# Reading an antibody interface with a bacterial elongation factor-like protein

The starting design is an antibody Fv that sits across a loop and neighbouring strands of its target, a bacterial translation elongation factor-like protein. Both antibody chains meet the loop, while CDR-H3 also reaches over the strands. All structures and binding outcomes described here are computed, not measured.

Target sequence: MAETKVGTIKHYYDHIGVGVLEVSKTVKVGDKIHLKGKVTDFTQEVSSMQSEHKDIDSAKAKEIVGLKTDQQVEEKDEVFKVG

Starting design: VH: QVQLVQSGAEVKKPGASVKVSCKASGYTSTKYVIHWVRQAPGQGLEWMGRIIFDDGRTKYAPRLQDRVTMTRDTSTSTVYMELSSLRSEDTAVYYCARKKSFEPNGMDVWGQGTTVTVSS VL: DVVMTQSPLSLPVTLGQPASISCKSSQSLLDGGGNSLLNWFQQRPGQSPRRLIYKASNRSSGVPDRFSGSGSGTDFTLKISRVEAEDVGVYYCMQSLQTPLTFGQGTRLEIK

Predicted complex (target, then binder):
Amino acid sequence: MAETKVGTIKHYYDHIGVGVLEVSKTVKVGDKIHLKGKVTDFTQEVSSMQSEHKDIDSAKAKEIVGLKTDQQVEEKDEVFKVG
Amino acid sequence: QVQLVQSGAEVKKPGASVKVSCKASGYTSTKYVIHWVRQAPGQGLEWMGRIIFDDGRTKYAPRLQDRVTMTRDTSTSTVYMELSSLRSEDTAVYYCARKKSFEPNGMDVWGQGTTVTVSS
Amino acid sequence: DVVMTQSPLSLPVTLGQPASISCKSSQSLLDGGGNSLLNWFQQRPGQSPRRLIYKASNRSSGVPDRFSGSGSGTDFTLKISRVEAEDVGVYYCMQSLQTPLTFGQGTRLEIK
């Protein structure tokens, strides 16, 4: 499956399970994503994102959004859309 | 209004377990995180852990990790905290507290507290 | 763990006078967006904690404007411009940058 980079993790709030995602290409709720870094390697569905304290269904390039992650992530982890 | 209502006071003997409930009401979303914080008599606040309500994932304070379990029941909007192998130093008021799933701020809604007394 | 240190631990104040509480963290509380994730709570006698301030300087809804927070990084201050009788209680700072979430020791505010 081809993977396209959609963003980079800028921070992780482990007490709420949310990564701060700097978006480089459009990503939507329902997309399958692969999160990769020095110690990070897993896939998940995008189940929830927020911007400005509101739920969003898509995030576009240059936006910074909250991404609910299924596992712990780290700063500089890269996020790829699968398929 | 959003409220967290906790179960009543408990008196326990050393070595027993206690399970405290925390029921959420007035919420229209399952996108919240419940934290547990305890306070021994005359002492400060100690974070015990949190549970993400919509998927049930937990994170515990390392000091308590081997004795604490948090669970939730989505059908009743209730979170449970169970502390095992109780000791006298576990005597405290136990609070559940909420933050919204994407809010990294401190907890904005607190339950009324549950007094747990551990005595021989 | 992030250690939060408050001073003073006991703060007697005359009604109508200002009060100031310091909180210092053992490491920076800045997140990747420039926010300092420092929170202030008030606990009145016999009550649950109540959030006063989040992100160092933002007042929670319903909190009187005589309460203000300031600071960034590691050094933070809670101020009460004019202390009222209902302000009696214990004040806690708490960092929400990373687990375990950690509180300062508390500052007991009393009317003298």

The prefixes H: and L: mark the antibody's heavy and light chains, and unprefixed residues belong to the target. Numbering is sequential along each chain and follows no antibody scheme.

In the target loop, His15 lies among H:His35, H:Arg50, H:Lys99 and CDR-L3, with Ile16 against H:Val33. On the strands, H:Phe102 covers a patch around Val18, and CDR-L1 meets Tyr13. Each trial makes one or more replacements in the parent sequence, meaning the best design so far, and is compared with it.

## The His15 loop and the adjoining strands

Problem: What does H:K59L + H:F102Q do, removing a charge from CDR-H2 and a ring from CDR-H3?

Solution: The pair scores below the parent sequence and is set aside. H:Lys59 forms a salt bridge with Asp14, and H:Phe102 lies against Val18, Ser48 to Gln50, and Gly66 to Lys68. The variant cannot be placed reliably, so losing the charge pair or the aromatic cover is only a plausible cause.

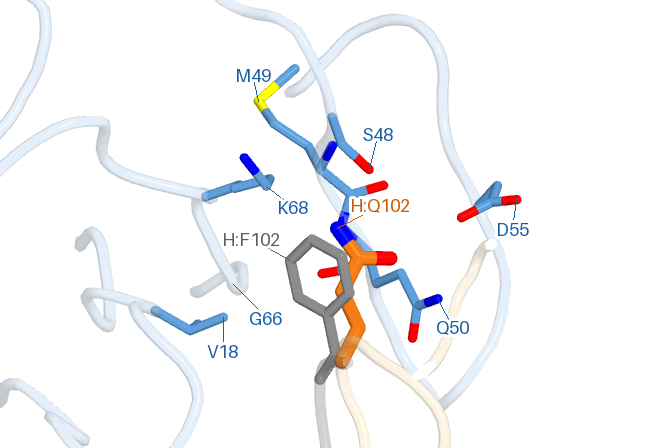
H:F102Q is overlaid on the parent's pose near Val18, Met49 and Gln50, with the old side chain gray, the new one orange and target residues blue. In every panel, a dashed line is a polar contact in that particular model; the text counts only contacts that most of the models share.

Problem: How does H:K99F fare in CDR-H3?

Solution: It is predicted to strengthen binding greatly and is carried forward. Lysine hydrogen-bonds to His15 and rests against both His15 and Ile16; phenylalanine keeps only the packing. Nearby, H:His35 takes over from H:Arg50 in bonding to the His15 backbone, H:Pro104 gains contact with Ile16, and L:Ser96 closes against His15. A neutral ring probably suits this enclosed spot because burying a charge is costly.

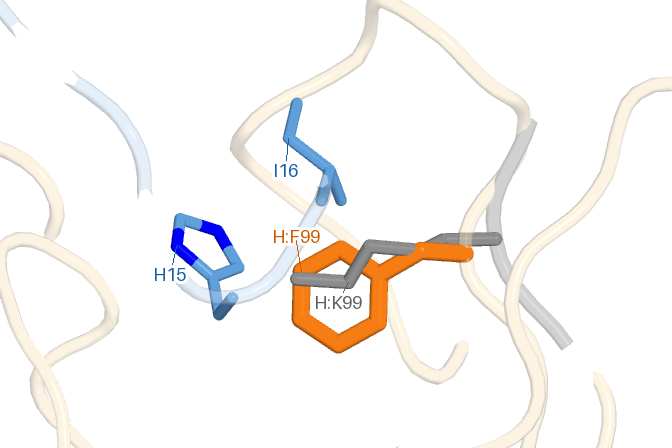
H:K99F is shown beside His15 and Ile16.

Problem: What follows from placing methionines in CDR-H2 and CDR-H3 with H:I52M + H:P104M?

Solution: The modelled interaction gets much weaker, and the parent sequence stays. H:Ile52 only grazes the target, whereas H:Pro104 contacts Tyr13 and Ile16 and bonds to His15 through its backbone. Losing proline's rigidity may unsettle the loop, but the variant has no dependable placement and neither replacement is tested alone.

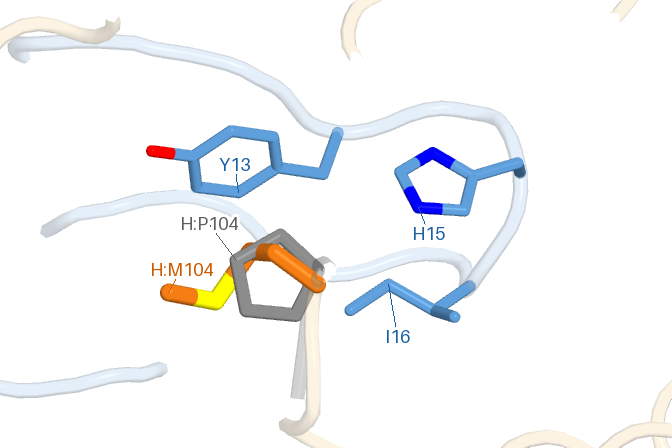
H:P104M is shown with Tyr13, His15 and Ile16.

Problem: How does CDR-L3 respond to L:S96R?

Solution: This variant scores far below the parent sequence and is dropped. Serine sits against His15 and makes a backbone hydrogen bond to it. The arginine variant's position is uncertain, though a long, charged side chain plausibly fits poorly here.

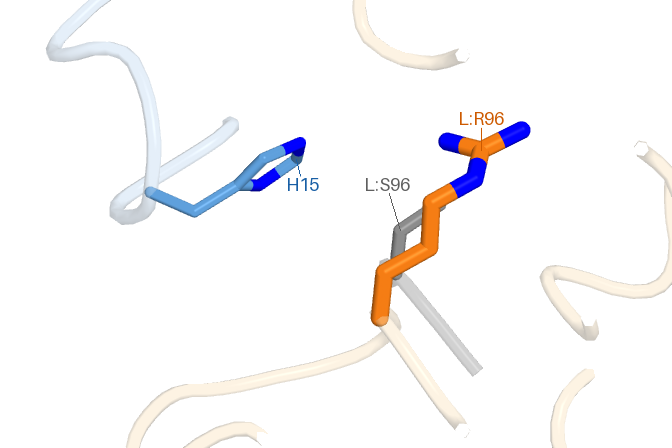
L:S96R is shown next to His15.

Problem: What happens when H:S101Q lengthens a polar side chain in CDR-H3?

Solution: The modelled interaction gets stronger, so the replacement is kept. Serine only brushes Gln50, while glutamine hydrogen-bonds to the Ile16 backbone and lies against Lys68. The added reach appears to outweigh a lost hydrogen bond between H:Lys31 and Ser48.

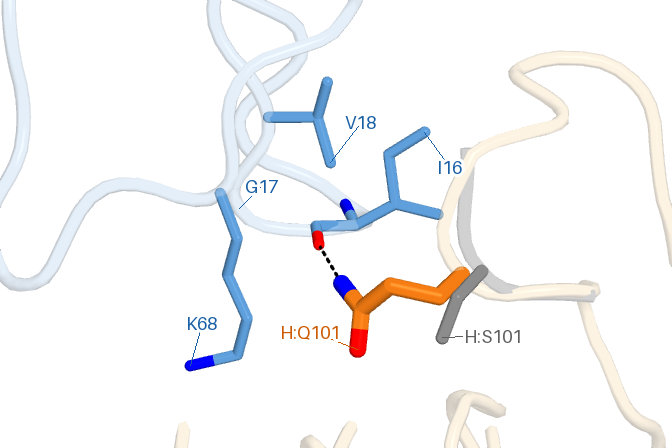
H:S101Q is shown among Ile16, Gly17, Val18 and Lys68.

## The light chain near His11 and His15

Problem: What is the effect of adding branched side chains through L:G33V + L:S96T?

Solution: Together they score above the parent sequence, and both are carried forward. In CDR-L1, valine lightly touches Lys10, Tyr13 and Val20, where glycine has no stable contact. Threonine preserves serine's contacts with His15, and the L:Gly32 backbone gains a hydrogen bond to His11. Branching may steady these loops, but the credit belongs to the pair.

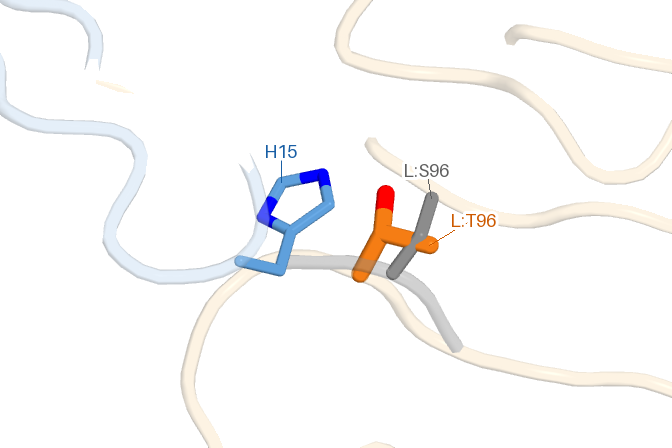
L:S96T is shown beside His15.

Problem: Where does L:G32E, adding an acid to CDR-L1, rank?

Solution: It scores about level with the parent sequence, which is retained. Glycine bonds to His11 through its backbone; glutamate also bonds to His11 and packs against it and Glu75. Repulsion from the similarly charged Glu75 may cancel the benefit of that packing.

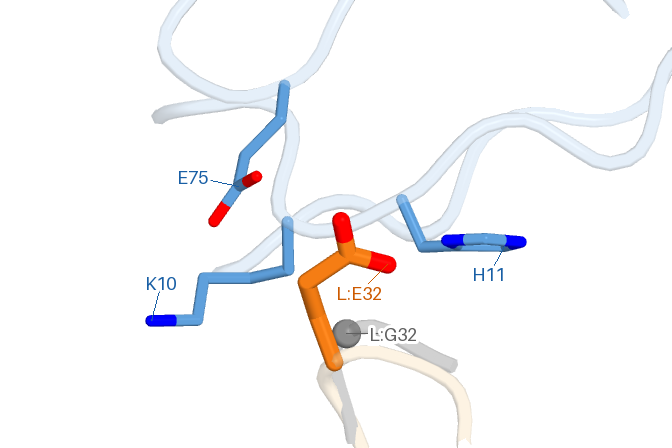
L:G32E is shown with Lys10, His11 and Glu75.

## CDR-H3 over the strands

Problem: What comes of H:F102V + L:L97W, shrinking one side chain and enlarging another?

Solution: The pair is predicted to weaken binding sharply and is discarded. Of the broad patch beneath phenylalanine, valine reaches only Gln50. In CDR-L3, tryptophan turns leucine's glancing contact with His11 into packing and a backbone hydrogen bond, but L:Gly32 loses its own bond there. Uncovering the strands is a likely cost, although this trial does not isolate it.

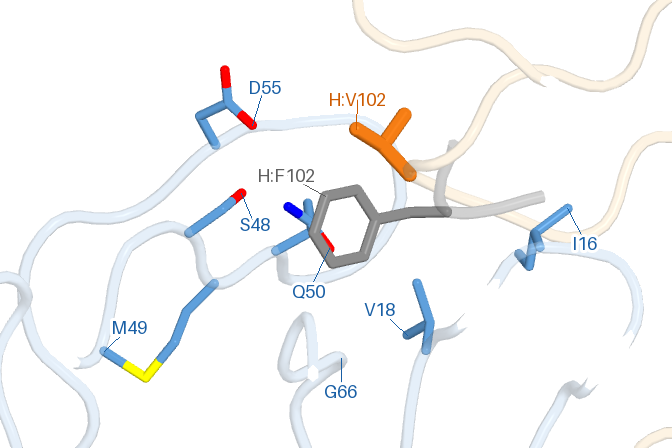
H:F102V is shown near Val18, Ser48, Met49, Gln50 and Gly66.

Problem: How does H:H35N + H:F102Y, changing CDR-H1 and CDR-H3, compare?

Solution: It scores below the parent sequence and is not kept. Tyrosine covers the same patch as phenylalanine and adds hydrogen bonds to Ser48 and the Lys68 backbone. Asparagine, however, gives up histidine's packing and hydrogen bond with His15. That loss may dominate, leaving tyrosine's own effect unknown.

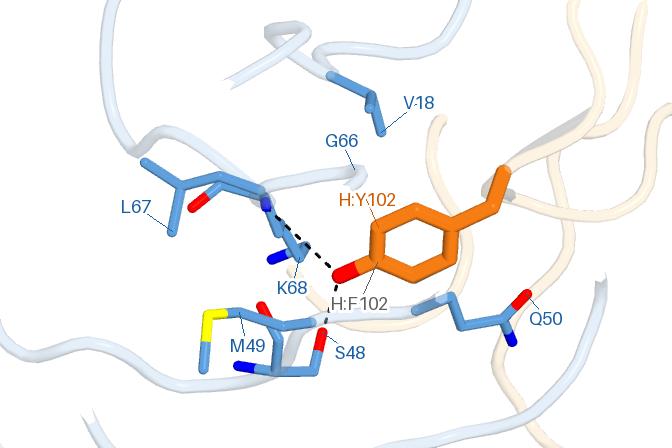
H:F102Y is shown with Val18, Ser48, Gln50 and Lys68.

Problem: What does H:P104Y do on its own?

Solution: The modelled interaction gets weaker, so proline stays. Tyrosine retains the Tyr13 contact and the backbone bond to His15 but loses the packing against Ile16. Proline's compact, rigid ring probably shapes the loop to this surface.

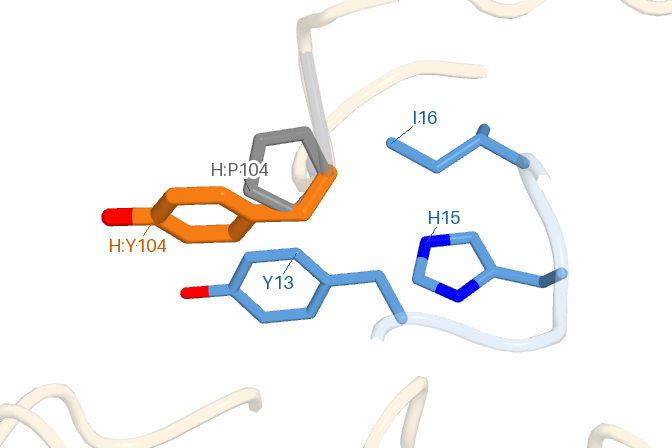
H:P104Y is shown beside Tyr13, His15 and Ile16.

## The charged rim, Ile16 and Tyr13

Problem: What changes with H:K31R + L:T96L, in CDR-H1 and CDR-L3?

Solution: Predicted binding is essentially unchanged, and neither replacement is adopted. Arginine keeps lysine's salt bridge to Asp55 and adds packing, while leucine reproduces threonine's contacts with His15. H:Lys59 stops packing against Asp14, but the main interactions survive, which may explain the tie.

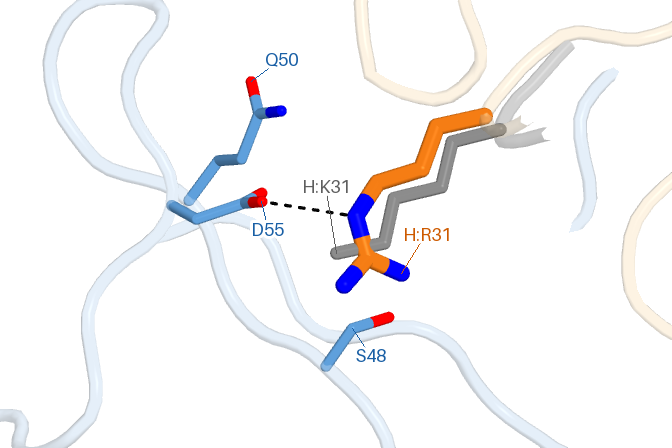
H:K31R is shown with Ser48, Gln50 and Asp55.

Problem: How does H:R57N, a shorter and neutral choice in CDR-H2, perform?

Solution: It scores much like the parent sequence, which stands. Arginine packs against Asp70 and bonds to the Thr69 and Asp70 backbones, but sits near the positive Lys68. Asparagine scarcely reaches Asp70, and H:Asp55 now lies close to that acid. Lost bonds and relieved repulsion may roughly balance.

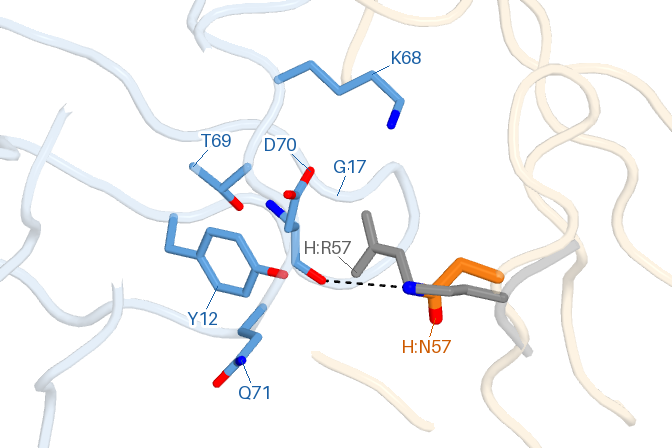
H:R57N is shown near Lys68, Thr69 and Asp70.

Problem: What results from H:V33Y in CDR-H1?

Solution: This replacement is predicted to weaken binding greatly and is rejected. Like valine, tyrosine contacts Ile16, and it adds a hydrogen bond to that residue's backbone. Yet H:Gln101 loses its contacts with Ile16 and Lys68, and L:Gly32 loses its bond to His11. The large ring seems to displace its neighbour, a cost that gains such as an H:Asp54 salt bridge to Lys68 do not repay.

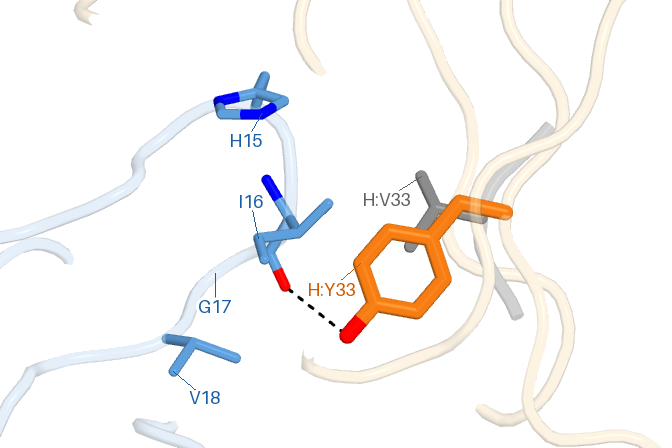
H:V33Y is shown with His15, Ile16, Gly17 and Val18.

Problem: What about exchanging one positive side chain for another with H:R57K?

Solution: The modelled interaction holds about steady, and the parent sequence remains. Lysine still rests against Asp70 but lacks arginine's bonds to the target backbone, and Asp14 loses its salt bridge with H:Arg50. The contacts do not explain why these losses cost so little.

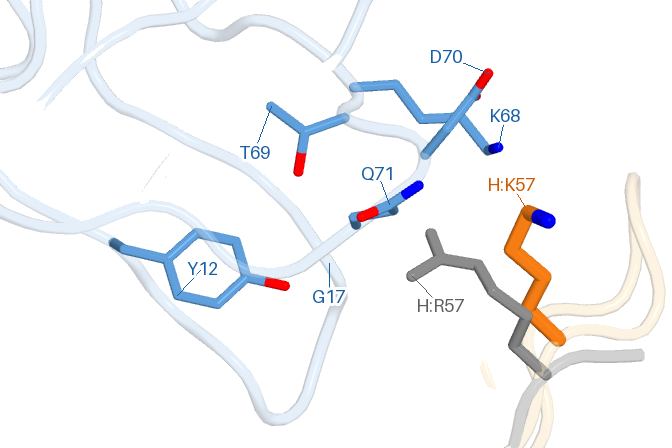
H:R57K is shown beside Lys68, Thr69 and Asp70.

Problem: How does L:L37W affect the fit of CDR-L1?

Solution: The variant scores below the parent sequence, so leucine stays. Tryptophan keeps leucine's packing against Tyr13 and adds a hydrogen bond to it. L:Leu97 gains contact with His11, but L:Gly32 loses its bond there, suggesting that the bulkier ring shifts the loop.

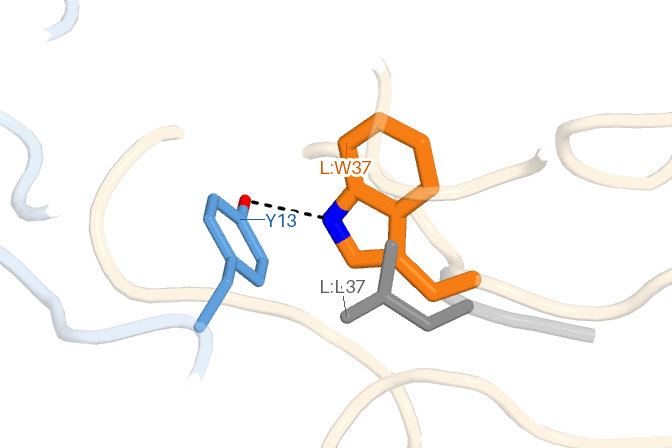
L:L37W is shown next to Tyr13.

## The interface as a whole

The best design carries H:K99F + H:S101Q + L:G33V + L:S96T. It scores far above the starting design, and its interface is predicted with confidence.

Final design: VH: QVQLVQSGAEVKKPGASVKVSCKASGYTSTKYVIHWVRQAPGQGLEWMGRIIFDDGRTKYAPRLQDRVTMTRDTSTSTVYMELSSLRSEDTAVYYCARFKQFEPNGMDVWGQGTTVTVSS VL: DVVMTQSPLSLPVTLGQPASISCKSSQSLLDGVGNSLLNWFQQRPGQSPRRLIYKASNRSSGVPDRFSGSGSGTDFTLKISRVEAEDVGVYYCMQTLQTPLTFGQGTRLEIK

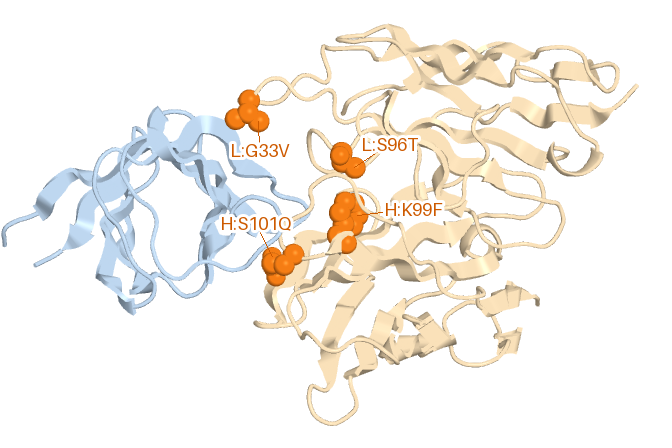
The whole complex is shown with the target pale blue, the binder pale orange and side chains that differ from the start as orange spheres.

The predictions favor a snug enclosure for His15 and Ile16: aromatic H:Phe99, small H:Val33, rigid H:Pro104, and H:Gln101 reaching the target backbone. Paired replacements give less direct support for keeping H:His35, an aromatic ring at H:102 over the strands, H:Lys59 opposite Asp14, and L:Val33 together with L:Thr96. The rim appears more permissive, with H:57 accepting arginine, lysine or asparagine.

The predictions disfavor lysine at H:99, arginine at L:96, and large aromatic rings at H:33, H:104 or L:37. On this target, an added hydrogen bond is expected to help little if it comes at the expense of the contacts around His11, His15 and Ile16.